Student: A lone tyrosine stands out among the strands and loops of this site on an Lsr2 family protein from Mycobacteriaceae.

The target sequence is: MGKIVTIDYIDDLDGVPIDEKDVDTVEFSYRGEDYTLVLTTKNGAQFNKDIARYIKAAKKAKADEGRPARRPVRTRKAAEAKATPKRKVSARRARKVSGPERNQAIREWARANGHNVSERGRISTEIIAAYEAAN

The starting 65-residue minibinder is: SYYYGLSLDEMVEALERIYPHGASNPRKMRLLRRVRRRGRASPREMREIERMMRSFPNARVRVHQ

The two are predicted to dock like this:
Amino acid sequence: MGKIVTIDYIDDLDGVPIDEKDVDTVEFSYRGEDYTLVLTTKNGAQFNKDIARYIKAAKKAKADEGRPARRPVRTRKAAEAKATPKRKVSARRARKVSGPERNQAIREWARANGHNVSERGRISTEIIAAYEAAN
Amino acid sequence: SYYYGLSLDEMVEALERIYPHGASNPRKMRLLRRVRRRGRASPREMREIERMMRSFPNARVRVHQ
């Protein structure tokens, strides 16, 4: 006849038995290692609170990938103190400038500076880094 | 973590219950559903299922007849 599968859950943090309906399973990767936790709903919610600010920052960084970015004035100033005495750098953020518009500017710069770049698709991180360093 | 003596369908059932909402791991849930639907696992799929079983030392799976 049919087999019955039973699973006994124990919270990985505090060792409390968990009713199956209250199990919160968490997976994450950190520094190249994969981790899995079986948690109570309460401990899962606390885990979510504990990492929320890092998740938010990571999502923002990912969403900004490939967009026109305000060049860090601090970073360029330290490297180019004598090369750019006239700092007419706009503080205006590149708001609402679409990715295609910025990507097109990067491609045009790269071609003018002898880099091999495609008309479409992803621009290599090396080319983006060179663009950011020059501008 | 104890999984000796489990059949493929028992391992898949246990893992689907341990991962109750596929949103947290959609790739693993797709694997489990594909294997359940097909009724068998390739060698690569079996290795991944066994790896998943080892990831839950405090979710003890038992089978009763």
């Amino acid at each position: 006849m049919g087999k019955i599968v039973t699973i006994d859950y124990i919270d990985d943090l505090d060792g409390v038995p968990i009713d199956e309906k209250d199990v919160d399973t968490v997976e994450f990767s950190y520094r190249g290692e994969d981790y899995t936790l079986v948690l109570t709903t309460k401990n899962g919610a606390q885990f979510n609170k504990d990492i929320a600010r890092y998740i938010k920052a990571a999502k923002k960084a990912k969403a900004d990938e490939g967009r026109p970015a305000r060049r860090p004035v601090r970073t360029r100033k330290a490297a180019e103190a004598k090369a750019t005495p006239k700092r007419k750098v706009s503080a205006r953020r590149a708001r609402k400038v679409s990715g295609p518009e910025r990507n097109q500017a990067i491609r045009e710069w790269a071609r003018a500076n002898g880099h091999n770049v495609s008309e479409r698709g992803r621009i290599s991180t090396e080319i983006i880094a060179a663009y950011e360093a020059a501008n | 973590s104890y999984y000796y003596g489990l059949s493929l369908d028992e391992m898949v059932e246990a893992l689907e219950r341990i991962y109750p909402h596929g949103a947290s791991n959609p790739r693993k849930m797709r694997l489990l559903r594909r294997v359940r639907r097909r009724g068998r696992a390739s060698p690569r799929e079996m290795r991944e299922i066994e790896r998943m079983m080892r990831s839950f030392p405090n979710a003890r799976v038992r089978v009763h007849q």

How do they meet?

Tutor: The binder's strand pairs with target I4, T6 and D8, while its first helix lies against target V5, I7 and that tyrosine, Y9. All structures and binding outcomes here are computed from models, not measured.

Student: Which way would the binder edits A14->D + R62->N move binding?

Tutor: Sharply downward, by prediction, with no reliable pose. A14 grazes target V5 and I7, an awkward place for a charge, and R62 forms a salt bridge with target D8. Either edit could be responsible.

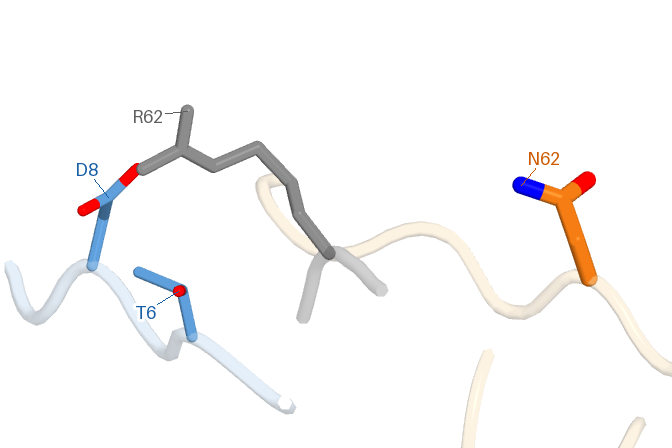
R62->N on the earlier pose near target T6 and D8, with the old side chain gray, the new orange and target residues blue. Dashes in these pictures mark polar contacts in a single prediction; the description keeps to bonds found in a majority of the models.

Student: How does A59->V affect affinity?

Tutor: Predicted affinity increases, making this the baseline, our best design so far. The loop alanine rests on target Y9, whereas valine lightly touches target I7, D8, Y9 and V38. It may fill this largely hydrophobic patch better.

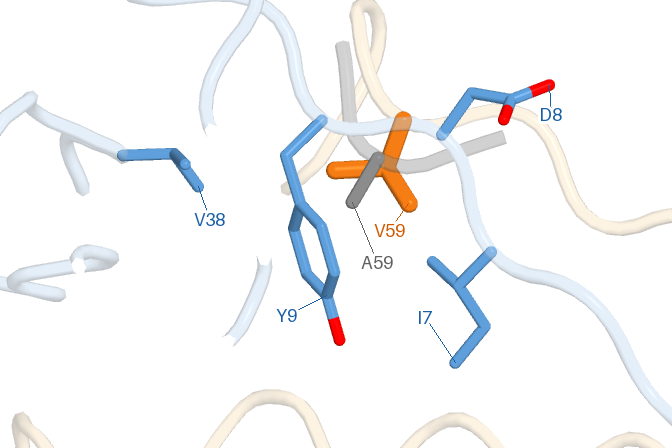
A59->V beside target I7, D8, Y9 and V38.

Student: Is E10->Q + Y19->F + V59->F a stronger binder than the baseline?

Tutor: No, it is predicted to be much weaker, and no dependable complex emerges. The edits remove the charge pairing with target K3 and the hydroxyl bonding to target E27, and may crowd position 59. Their effects cannot be separated.

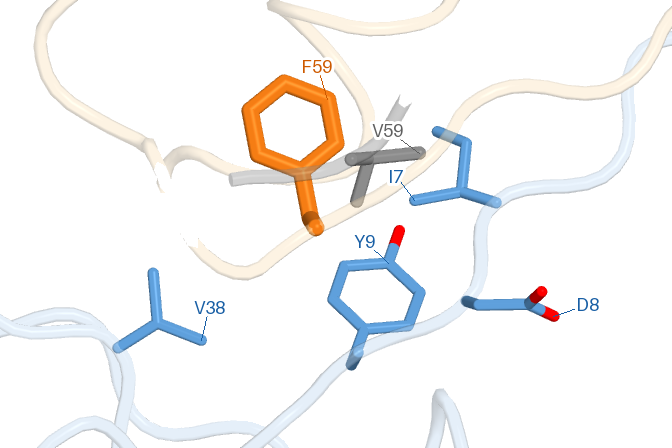
V59->F beside target I7, D8, Y9 and V38.

Student: Does F56->I + V63->Q enhance binding?

Tutor: No, it greatly reduces predicted binding, leaving the pose uncertain. F56 covers target T25, T36 and V38 from a loop, and V63, in the strand, leans on target K3. Both nonpolar contacts change together, so this design cannot single out either.

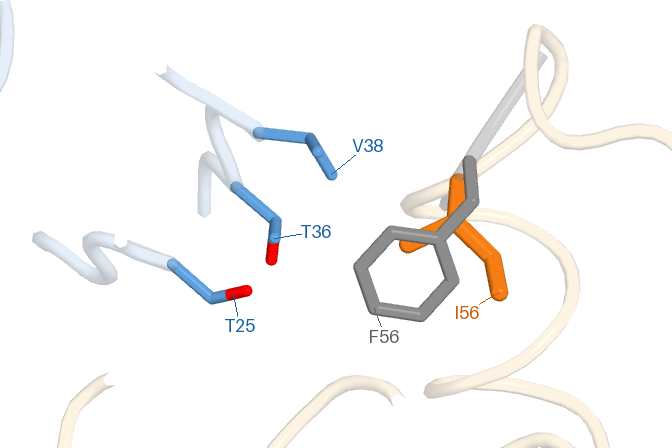
F56->I beside target T25, T36 and V38.

Student: In what direction would F56->H alone move binding?

Tutor: Far downward in the model, again without a trustworthy pose. Histidine keeps a ring but is more polar, which suggests that the methyl groups of target T25, T36 and V38 prefer a hydrophobic partner.

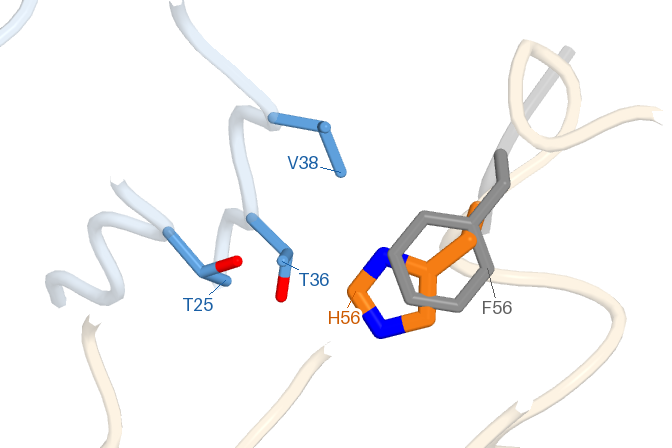
F56->H beside target T25, T36 and V38.

Student: Evaluate the effect of A23->S on affinity.

Tutor: There is no discernible predicted effect, so the baseline stays. Neither residue keeps steady contact with the target from this loop.

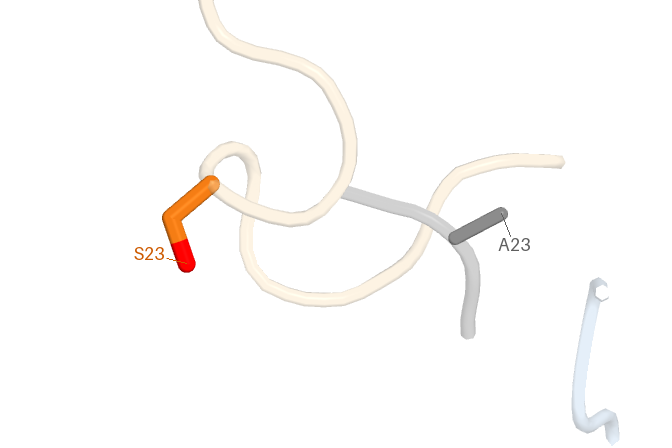
A23->S with the old binder laid onto the new pose, and no target residue close enough to draw.

Student: Does H21->K + E48->R + V59->A make a stronger binder?

Tutor: No, a weaker one is predicted. Binder positions 21 and 48 make no lasting contact before or after, while alanine at 59 loses touch with target Y9 and V38. That fits valine's earlier gain, though the added positive charge could also matter.

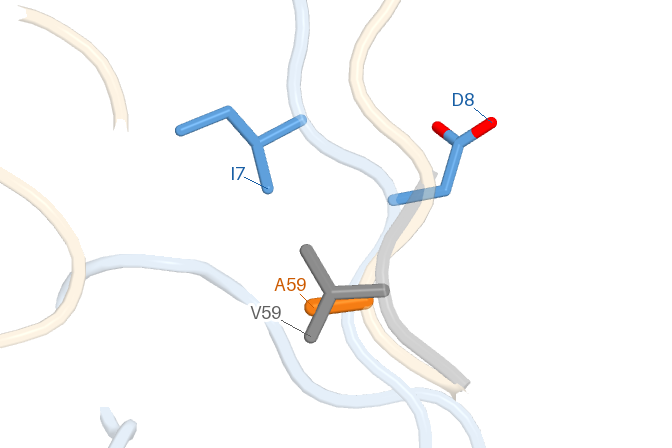
V59->A near target I7 and D8, with the old binder laid onto the new pose.

Student: Is binding enhanced by I18->T + K28->A + F56->E?

Tutor: No, predicted binding falls steeply, with no credible pose. I18 in the first helix rests on target Y9, K28 in the second pairs with target E27, and F56 covers target T25, T36 and V38. Two hydrophobic residues turn polar and a salt bridge goes, and any of these might hurt.

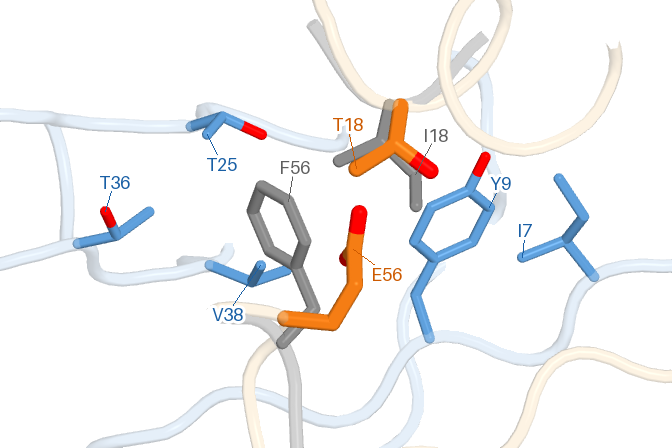
F56->E and I18->T on the earlier pose, near target I7, Y9, T25, T36 and V38.

Student: Where would H21->A + A23->S + F56->I take binding?

Tutor: Upward, by prediction, and all three edits enter the baseline. A21 makes no steady contact, S23 brushes target T25 and E27, and I56 sits on target V38. Binder I18, Y19 and V59 gain packing against target I7, T36 and V38 respectively, although Y19 loses its hydrogen bond to target E27.

No single edit can be credited. Since isoleucine is tolerated here, suspicion for the earlier paired loss shifts toward V63->Q.

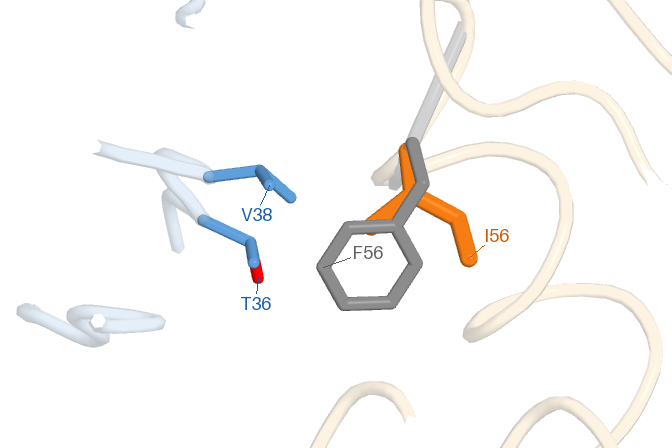
F56->I near target T36 and V38, with the old binder laid onto the new pose.

Student: What does H64->M do to affinity?

Tutor: Nothing discernible in the prediction. This strand position bonds to target I4 backbone to backbone, which methionine does too.

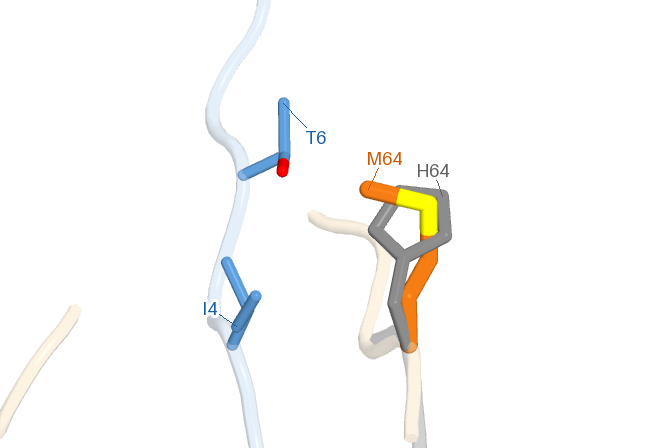
H64->M beside target I4 and T6.

Student: Is the Q65->N design stronger than the baseline?

Tutor: No, it is computed to be equivalent. The terminal glutamine only skims target G2 and K3, and the shorter asparagine still skims K3, so little seems at stake.

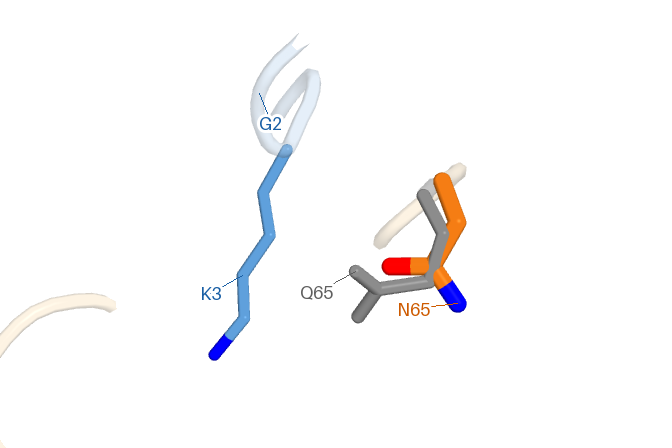
Q65->N beside target G2 and K3.

Student: Does E10->R + R33->F improve binding?

Tutor: No, modelled binding drops heavily and the pose is unresolved. E10, in the first helix, forms a salt bridge with target K3, which arginine would probably repel. R33 has no steady target contact, but a phenylalanine there might disturb the binder itself.

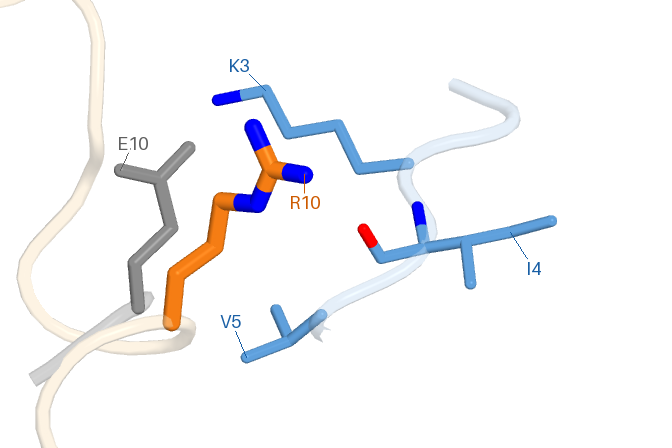
E10->R on the earlier pose, near target K3, I4 and V5.

Student: Which way, if any, does R60->K move binding?

Tutor: Predicted binding stays put. Both residues make the same backbone hydrogen bond with target D8, and the positive charge is preserved.

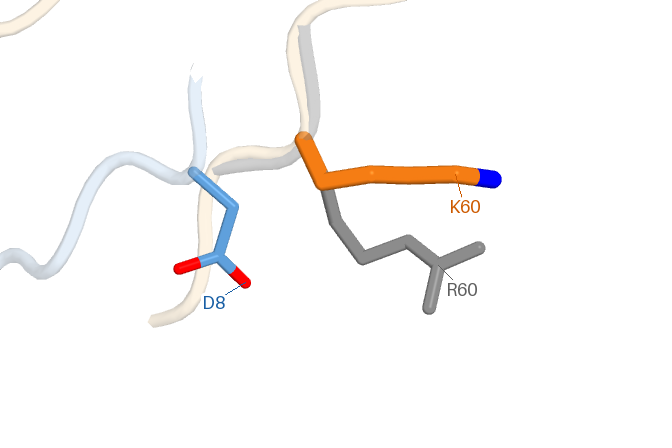
R60->K beside target D8.

Student: How do you evaluate R33->N + R62->K?

Tutor: Predicted affinity is about the same, so neither is kept. Position 33 stays clear of the target. K62 retains backbone pairing with target T6 but loses the salt bridge to target D8, while binder H64 gains contact with T6. That bridge looks dispensable, at least with lysine here.

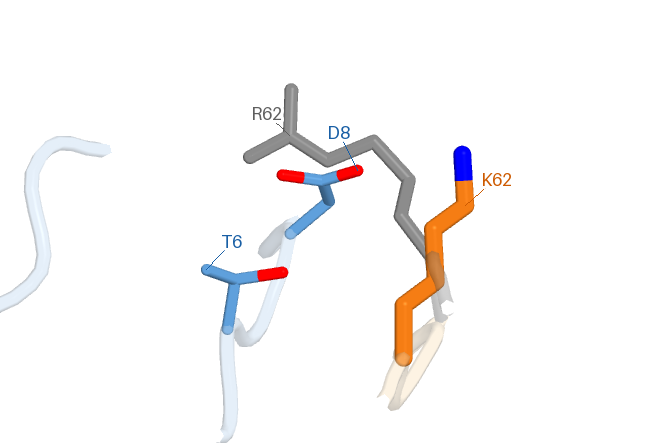
R62->K beside target T6 and D8.

Student: Is R17->E + K28->V stronger than the baseline?

Tutor: No, far weaker in the model, with no convincing pose. R17, in the first helix, bonds to the backbone of target V5, lies against target I7 and pairs with target E20, which glutamate would likely repel. K28's bridge to target E27 goes too, so the blame may be shared.

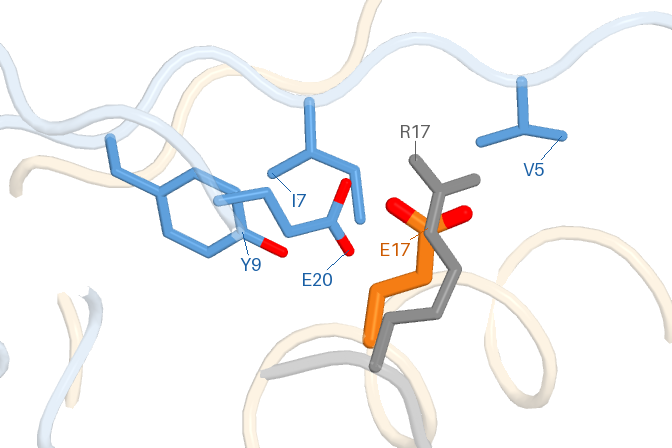
R17->E on the earlier pose, near target V5, I7, Y9 and E20.

Student: Does P20->G + S55->A enhance binding?

Tutor: Yes, it greatly enhances predicted binding and becomes the baseline. Position 20, ending the first helix, has no steady contact either way, and position 55 in the third helix still just grazes target T36.

The gains lie next door: binder A21 now packs against target V23 and pairs with the backbone of target T25, and binder I56 reaches target T36, although binder Y19 leaves T25. Glycine may free the loop to settle there, but neither edit is tested alone.

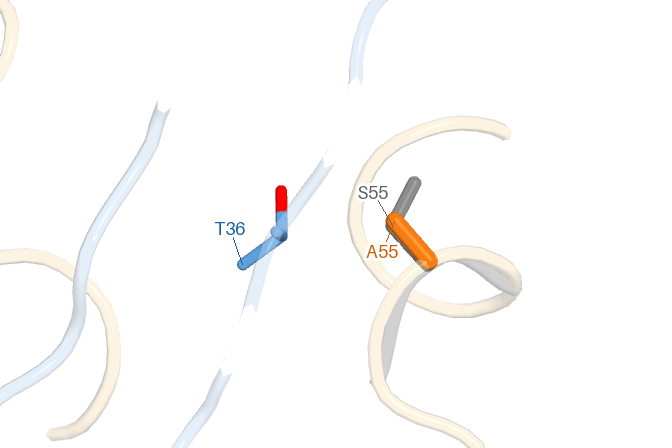
S55->A beside target T36.

Student: In what direction would E10->D + N58->E shift binding?

Tutor: Strongly downward, by prediction. D10 keeps the packing and salt bridge with target K3. In the loop, however, N58's hydrogen bond to target D12 gives way to a glutamate brushing target D8, I10 and D12. Repulsion from those aspartates is the likelier, though unproven, cause.

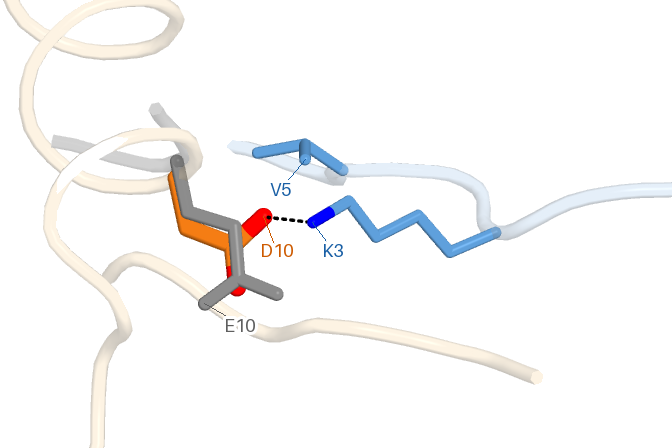
E10->D beside target K3 and V5.

Student: What is the effect of A21->R on affinity?

Tutor: None is discernible in the model, so alanine stays. Arginine preserves the contacts with target V23 and T25 and adds packing and a hydrogen bond to the backbone of target E20. Perhaps restraining a long side chain offsets that benefit.

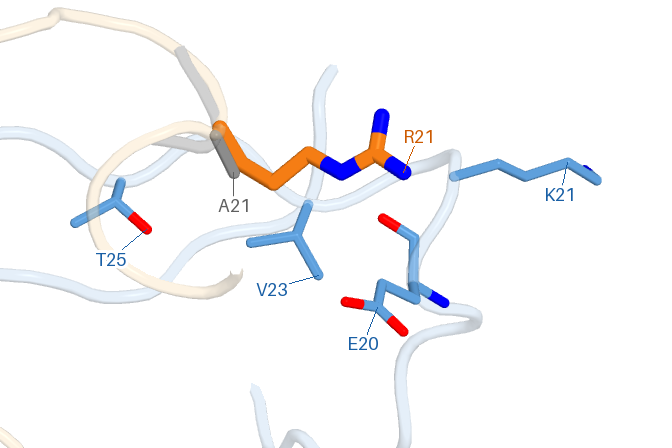
A21->R beside target E20, K21, V23 and T25.

Student: Is I18->L + R27->K a stronger binder?

Tutor: No, it is expected to be much weaker. Binder position 27 has no steady contact with either residue. Leucine keeps target Y9 and the bond to target T25 but trades target I7 for V38, and binder A21 loses its hold on target V23 and T25. Altered branching at 18 may displace that loop, though the edit is not isolated.

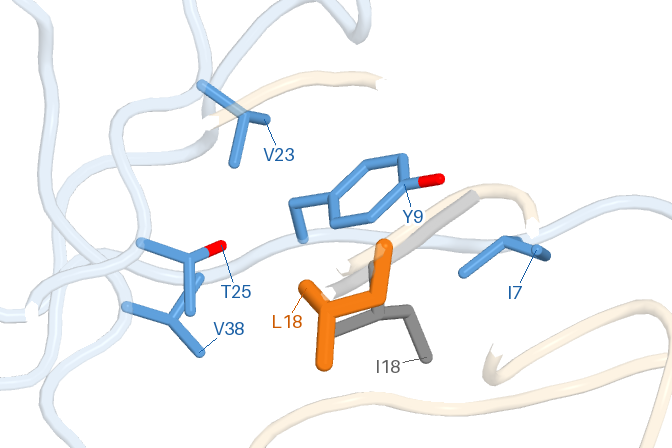
I18->L beside target I7, Y9, V23, T25 and V38.

Student: Which design comes out best overall?

Tutor: The one carrying P20->G + H21->A + A23->S + S55->A + F56->I + A59->V. It is predicted to bind far better than the start, with a confidently modelled interface.

Its sequence is: SYYYGLSLDEMVEALERIYGAGSSNPRKMRLLRRVRRRGRASPREMREIERMMRAIPNVRVRVHQ

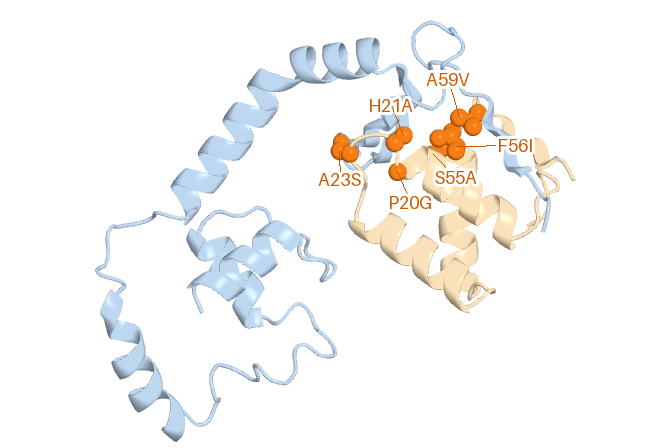
The final complex, with the target pale blue, the binder pale orange and side chains that differ from the start as orange spheres.

Student: So what does this target want from a binder?

Tutor: The predictions favor backbone pairing at two places: binder 60, 62 and 64 with target D8, T6 and I4, where the side chains have some latitude, and binder 21 with target T25, which appears in the design with G20 and A55.

They favor branched hydrophobic residues on the target's nonpolar patch: I18 against I7 and Y9, I56 against T36 and V38, and V59 against V38. Around it, the best design keeps binder E10 and V63 at target K3, R17 at target E20, K28 at target E27 and N58 at target D12.

They argue against polar residues at binder 56 and, less certainly because those edits come in combinations, against charge reversal at 10 or 17, acid at 14 or 58, leucine at 18, a bulky ring at 59 and glutamine at 63.